The target is a putative bacterial 4-hydroxy-4-methyl-2-oxoglutarate aldolase.

Target sequence: MQEIIEGLKRFDTATVFNALVLKLGLPNEEYTDHTIRCLLPELGSAVGFAVTAQVTTNDADGSGLEWLDYYAYLESQPGPLLAVLQDVDSRPGRGASFGDGMARVHRRLGVAGVLVEGTVRDLAGIGQVGLPVWALGTVPGHGVFRVIGFGGPVRVGQLTIHPGDLLMADGDGCVRIPVEQAADVLRLAGEVRAKEQAIFDFYAAPDFSVARMRAQTR

Starting binder sequence: MTNHQRFRRLVRELRRVKRQFSRARRGGRRARRLYRRIIRIQNQMLGHFHDLDLFDSILLFMDVFW

All structures and binding effects described here are computational predictions rather than measurements.

## Design 1

After Leu60Phe, the predicted affinity for the target is higher. Leu60, in the binder's third helix, has no persistent partner, whereas phenylalanine just reaches target Leu22 and may help to cover that hydrophobic side chain. Nearby contacts also shift: binder Leu46 exchanges target Leu22 for Gly25, Phe65 gains target Val192, and the Phe49 backbone loses a hydrogen bond to target Lys195. This variant becomes the parent sequence.

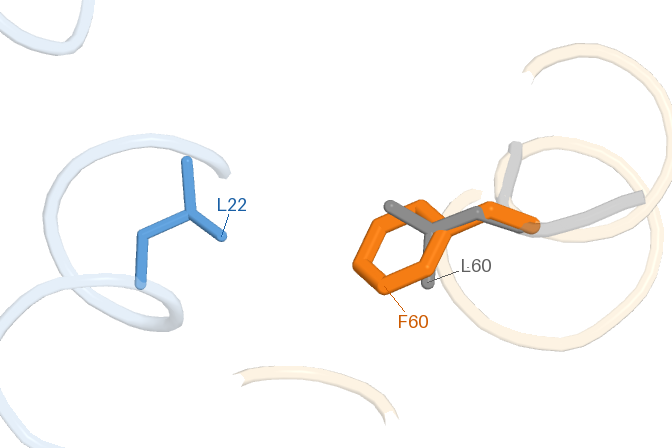
Leu60Phe beside target Leu22, with the old side chain in gray, the new one in orange and target residues in blue. In every panel, a dashed line is a polar contact in that particular model; only those that persist from model to model count as bonds in the text.

## Design 2

In the Phe65Ile variant, predicted recognition of the target is about equal to that of the parent sequence. Phe65, in the binder's terminal loop, lies against target Asn18, Val21, Leu22 and Val192; isoleucine retains only Asn18. Binder Phe60 settles more closely against Leu22, which may offset the loss. The substitution is not kept.

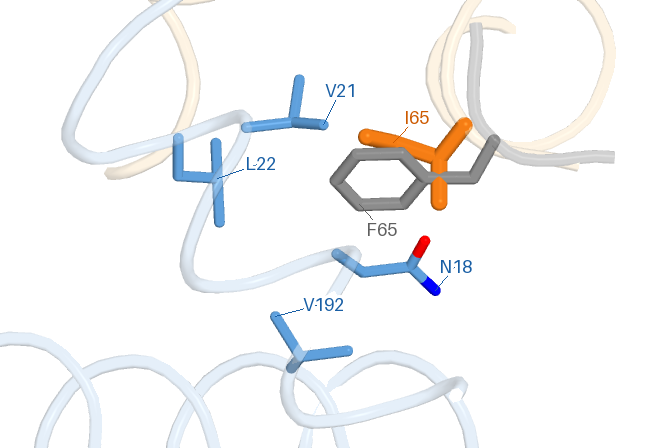
Phe65Ile with target Asn18, Val21, Leu22 and Val192.

## Design 3

With Arg9Ala + Leu46Ile + Trp66Val, modelled binding to the target gets better. Position 9, in the first helix, makes no steady contact as either residue. In the second helix, Ile46 keeps target Val21 and trades Gly25 for Leu22, a more hydrophobic partner. At the terminus, valine gives up the contacts of Trp66 with target Ile199, Phe200 and Tyr203. Elsewhere, binder Ser57 meets Ile199, Phe60 rests against Leu22, and Phe65 loses Val192. No single substitution can be credited, and all three enter the parent sequence.

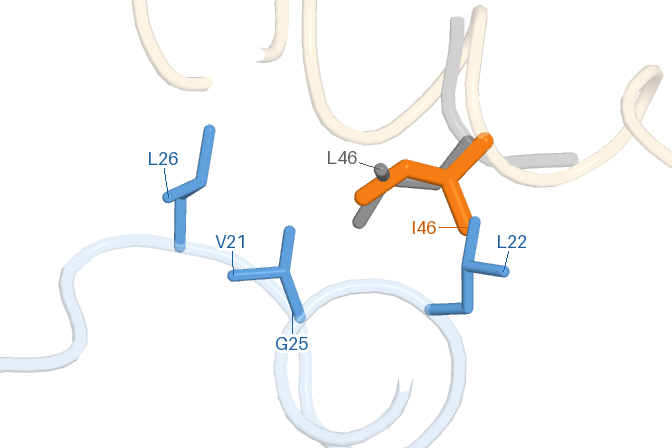
Leu46Ile with target Val21, Leu22, Gly25 and Leu26.

## Design 4

After Asn43Gly + Phe49Ile + Phe55Asn, the predicted affinity is far lower, and the binder cannot be placed reliably. In the parent sequence, Asn43 hydrogen-bonds to the backbone of target Leu26, Phe49 lies against target Leu22, Glu191, Val192 and Lys195, and Phe55 covers target Phe202, Gln216 and Thr217. Removing an amide and two aromatic rings plausibly weakens several anchors at once, although their shares cannot be separated.

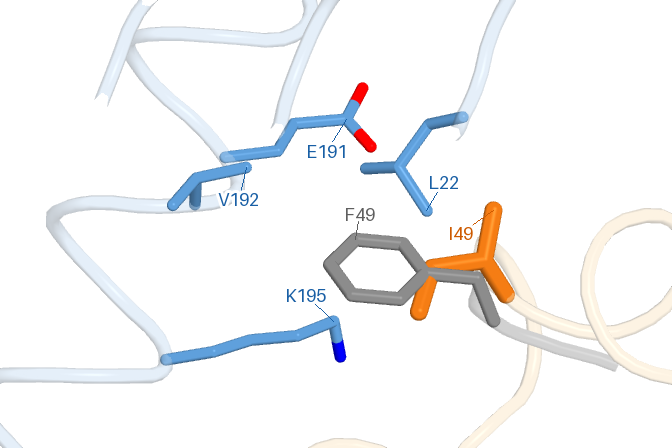
Phe49Ile with target Leu22, Glu191, Val192 and Lys195.

## Design 5

In the Phe49Met + Leu59Asn + Phe65Leu variant, predicted recognition is much poorer than in the parent sequence. Met49 keeps target Leu22 and Lys195 but loses Glu191 and Val192. Asn59, in the third helix, stays against target Thr217 and adds a hydrogen bond to its backbone, while Leu65 retains the partners of Phe65. Reduced coverage at position 49 and the cost of desolvating Asn59 are both possible causes.

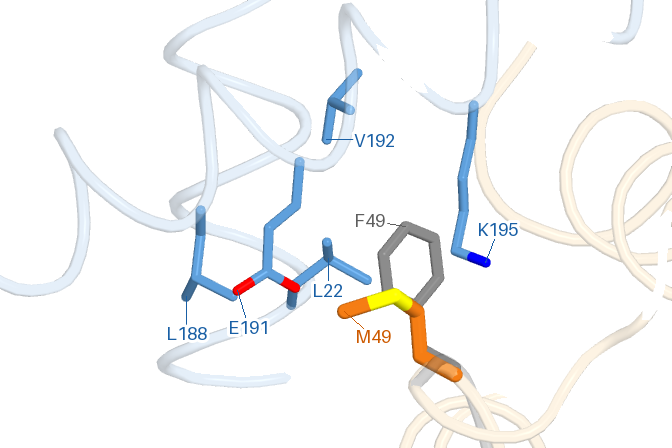
Phe49Met with target Leu22, Leu188, Glu191, Val192 and Lys195.

## Design 6

When it comes to Ile58Arg, modelled binding gets much worse. Ile58, in the third helix, sits against target Ile199 and Phe202. Arginine preserves these contacts and adds hydrogen bonds to target Gln216 and the Met213 backbone, but binder Phe55 loses Phe202, Ser57 loses Ile199 and Arg8 loses its close fit against Thr217. The new bonds probably cannot repay the cost of crowding a charged group into a hydrophobic site.

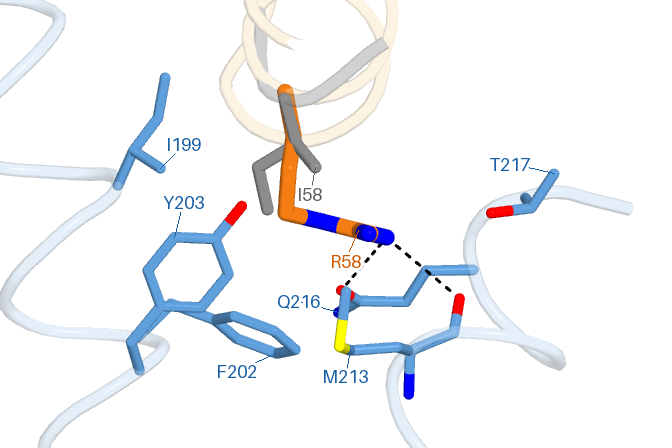
Ile58Arg with target Ile199, Phe202, Tyr203, Met213, Gln216 and Thr217.

## Design 7

After Arg8Phe, the predicted affinity is lower. From the first helix, Arg8 touches target Thr217 and hydrogen-bonds to the backbone of Gln216 and Arg218. Phenylalanine merely leans on Arg218. Exposed backbone carbonyls at the end of a helix suit a positively charged donor, so the lost hydrogen bonds are a likely explanation.

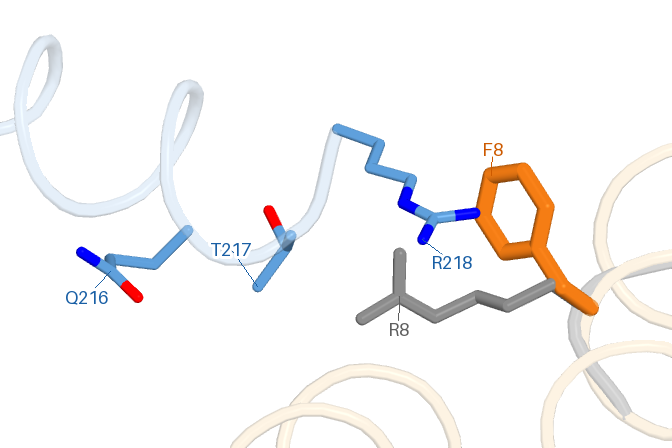
Arg8Phe with target Gln216, Thr217 and Arg218.

## Design 8

In the Leu59Phe variant, predicted recognition is far poorer than in the parent sequence. The ring adds target Gln216 to the Thr217 contact made by leucine. However, binder Arg8 and Phe55 both lose their close fit against Thr217, and Arg8 no longer bonds to the Arg218 backbone. The larger side chain appears to displace its neighbours.

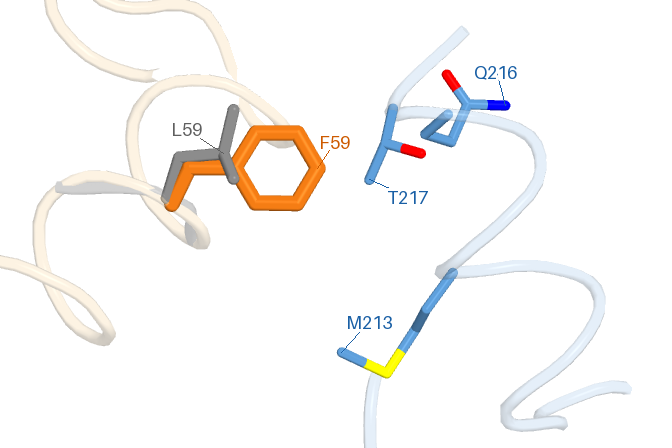
Leu59Phe with target Met213, Gln216 and Thr217.

## Design 9

With Asn43Gln + Ile46Ser + Phe61Glu, modelled binding gets much worse, and no dependable arrangement of the complex emerges. Glutamine lengthens the side chain that bonds to the backbone of target Leu26, and serine removes hydrophobic cover from target Val21 and Leu22. Glutamate replaces a third-helix ring that lies across target Val192, Lys195, Glu196 and Ile199, potentially bringing like charges together at Glu196. Any of these could contribute.

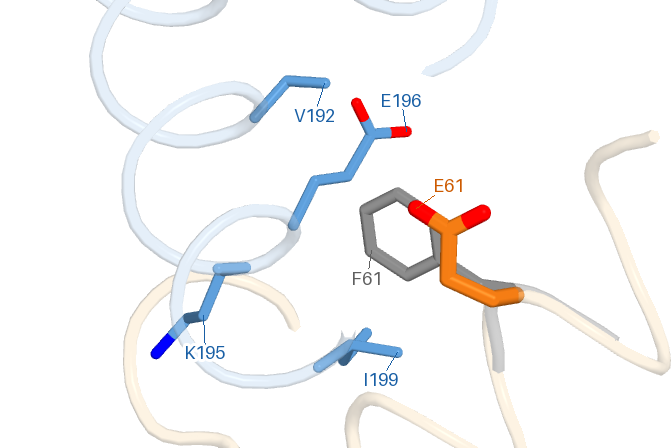
Phe61Glu with target Val192, Lys195, Glu196 and Ile199.

## Design 10

After His50Ser, the predicted affinity is about the same. Both histidine and serine hydrogen-bond from the second helix to target Glu191, suggesting that a small donor serves as well as the imidazole ring. The parent sequence retains His50.

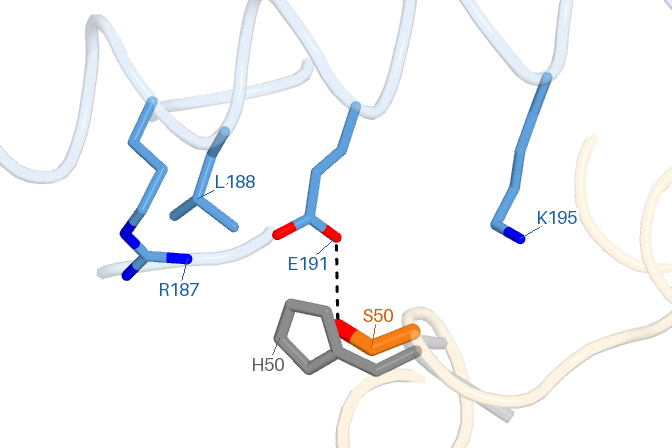
His50Ser with target Arg187, Leu188, Glu191 and Lys195.

## Design 11

In the Phe49Tyr + Leu59Ile + Val66Trp variant, predicted recognition is poorer than in the parent sequence. Tyr49 loses target Glu191 and Val192, Ile59 stays on Thr217, and Trp66 recovers Ile199, Phe200 and Tyr203. Binder Arg15 and Ser57 gain hydrogen bonds to the Thr217 backbone and Lys195, respectively, but Arg8 and Phe55 no longer nestle against Thr217, and Ser57 leaves Ile199. The gains seem not to compensate for the poorer fit, although no one substitution can be blamed.

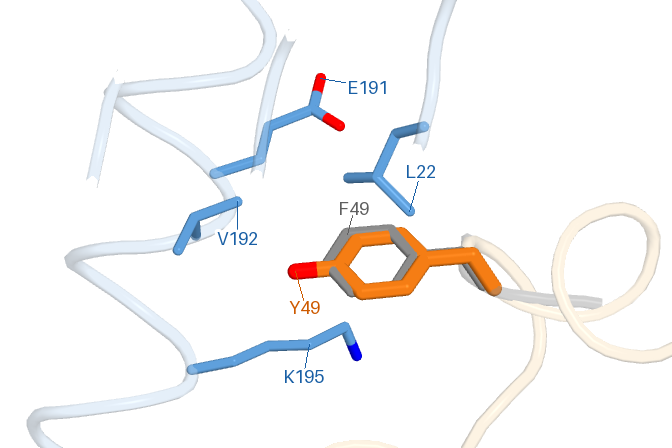
Phe49Tyr with target Leu22, Glu191, Val192 and Lys195.

## Design 12

As for Phe55Ile, modelled binding gets worse. Isoleucine reaches the same target residues from the third helix, namely Phe202, Gln216 and Thr217, while binder Ser57 loses Ile199. The contacts do not fully explain the decline; a flat ring may simply fit against Phe202 better than a branched chain.

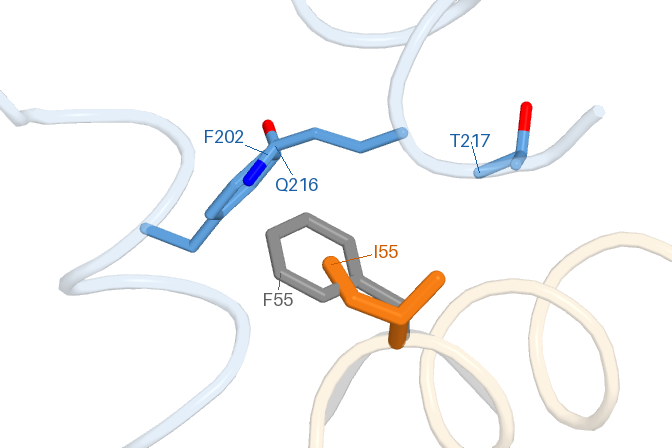
Phe55Ile with target Phe202, Gln216 and Thr217.

## Design 13

After Phe60Arg, the predicted affinity is far lower, and the binder's position becomes uncertain. The substitution replaces a ring resting on target Leu22 with a flexible, charged side chain. Together with the earlier advantage of phenylalanine over leucine, this suggests that position 60 favors a large hydrophobic residue.

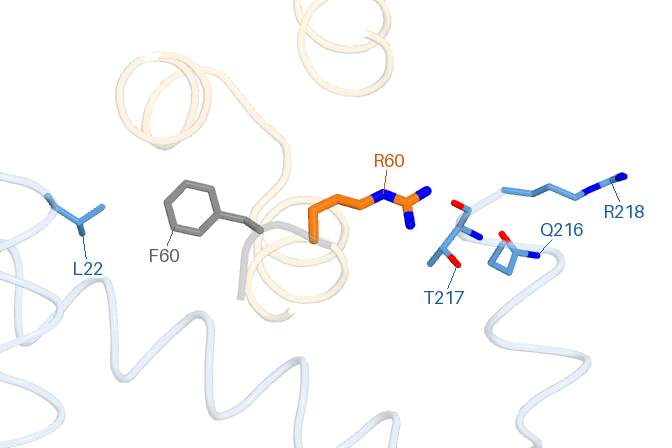
Phe60Arg laid onto the pose of the parent sequence, with target Leu22, Gln216, Thr217 and Arg218.

## Design 14

In the Leu52Phe variant, predicted recognition is poorer than in the parent sequence. Leu52, in the loop between the second and third helices, hydrogen-bonds through its backbone to target Lys195. Phe52 only grazes that lysine, and binder Arg8 loses its bond to the Gln216 backbone. Because the lost bond at position 52 involves the main chain, the ring probably acts by shifting the loop.

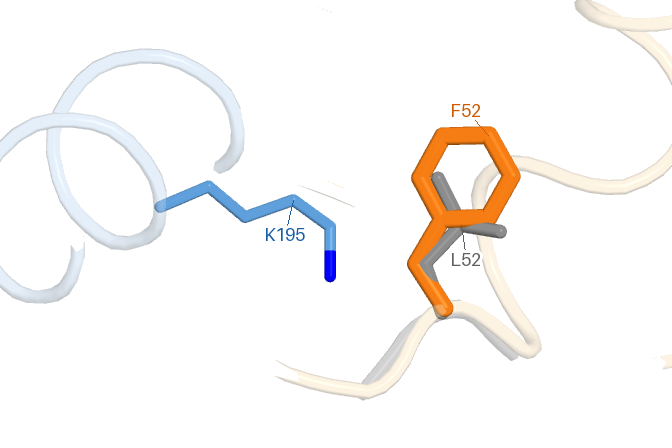
Leu52Phe with target Lys195.

## Design 15

When it comes to Phe49Trp, modelled binding gets better. Tryptophan preserves the contacts with target Leu22, Glu191, Val192 and Lys195 and adds a hydrogen bond to Glu191. The indole seems well matched to this mixed site, offering a broad face to the nonpolar surfaces and an NH group to the carboxylate. Methionine and tyrosine, each tested with other substitutions, fail to retain Glu191 and Val192. Trp49 joins the parent sequence.

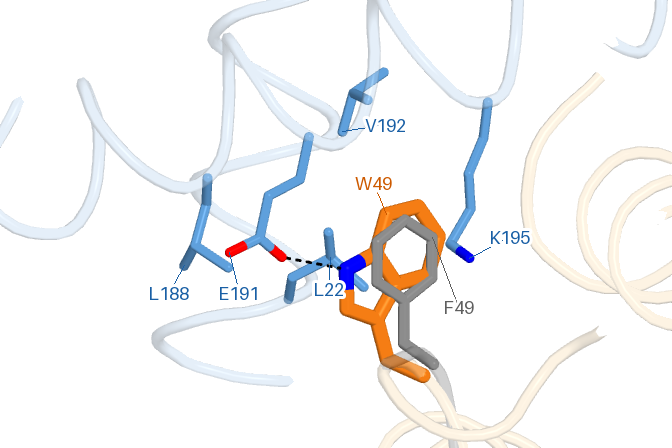
Phe49Trp with target Leu22, Leu188, Glu191, Val192 and Lys195.

## Design 16

After Tyr35Arg, the predicted affinity is essentially unchanged. Tyr35, in the second helix, only brushes target Pro27, and arginine finds no lasting partner. This peripheral position appears to contribute little, and the substitution is not carried forward.

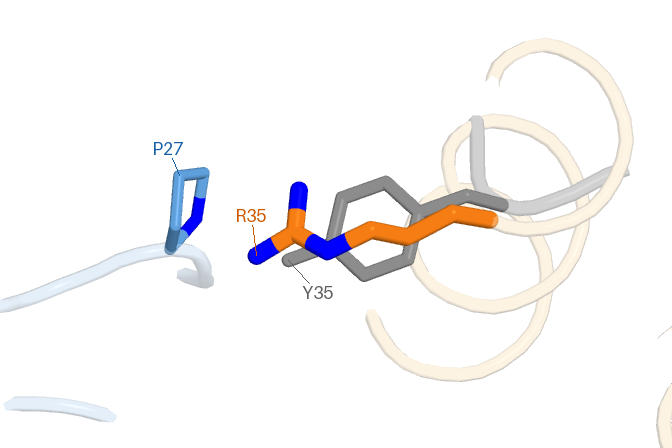
Tyr35Arg with target Pro27.

## Design 17

In the Phe65Val variant, predicted recognition is poorer than in the parent sequence. Valine keeps target Asn18 but loses Val21 and Leu22. Binder Phe61 also loses target Lys195, while Met62 gains Met213. Isoleucine is tolerated here in Design 2 with the same lone contact, so the difference may reflect either valine's smaller size or the substitutions adopted since then.

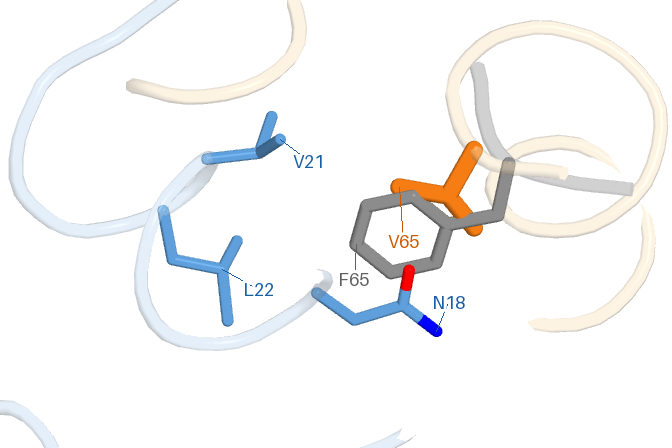
Phe65Val with target Asn18, Val21 and Leu22.

## Design 18

With Phe65Thr, modelled binding gets much worse. Threonine hydrogen-bonds to target Asn18 but leaves Val21 and Leu22, and binder Phe61 again loses Lys195. Since threonine is close to valine in size, its larger penalty suggests that polarity is costly here even when the hydroxyl finds a partner.

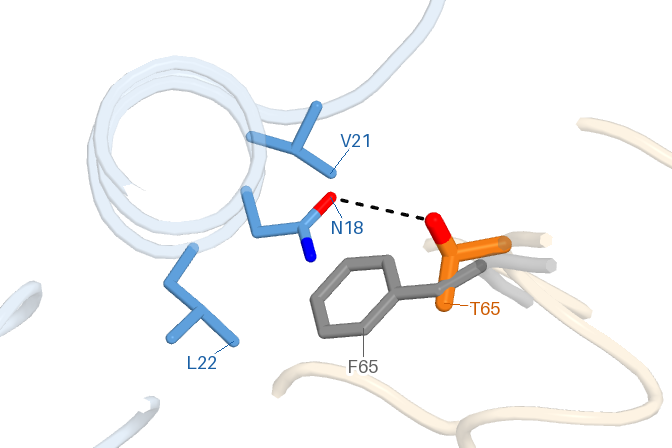
Phe65Thr with target Asn18, Val21 and Leu22.

## Features of the interface

The best sequence overall is Design 15, which carries Arg9Ala + Leu46Ile + Phe49Trp + Leu60Phe + Trp66Val. Its modelled interface is confident, and it is predicted to bind far better than the starting binder.

Final binder sequence: MTNHQRFRALVRELRRVKRQFSRARRGGRRARRLYRRIIRIQNQMIGHWHDLDLFDSILFFMDVFV

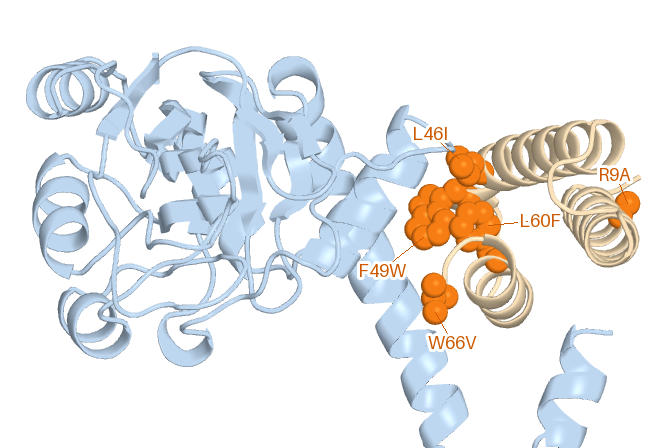
The final complex, with the target in pale blue, the binder in pale orange and side chains that differ from the start as orange spheres.

The predictions favor hydrophobic coverage of two adjoining target surfaces. Around target Val21, Leu22 and Val192, the binder supplies Ile46, Trp49, Phe60, Phe61 and Phe65. Tryptophan is the best residue tested at position 49, probably because it also bonds to target Glu191, and large nonpolar side chains suit positions 60 and 65. Along target Ile199, Phe202 and Thr217, the binder supplies Leu54, Phe55, Ile58 and Leu59, with a preference for a ring at 55 and moderately sized aliphatic residues at 58 and 59. The roles of Ile46, Leu54 and Phe61 rest mainly on their contacts, since none is varied alone.

Polar groups are favored at the margins: binder Arg8 against the backbone of target Gln216 to Arg218, histidine or serine at 50 beside target Glu191, and Asn43, also not varied alone, at the backbone of target Leu26. Binder position 35 tolerates change, and a terminal tryptophan appears dispensable.

The predictions disfavor arginine at binder positions 58 and 60, small or polar residues at 65, and phenylalanine at 8, 52 and 59. An added hydrogen bond or contact appears useful only when it leaves the surrounding hydrophobic fit and backbone bonds intact.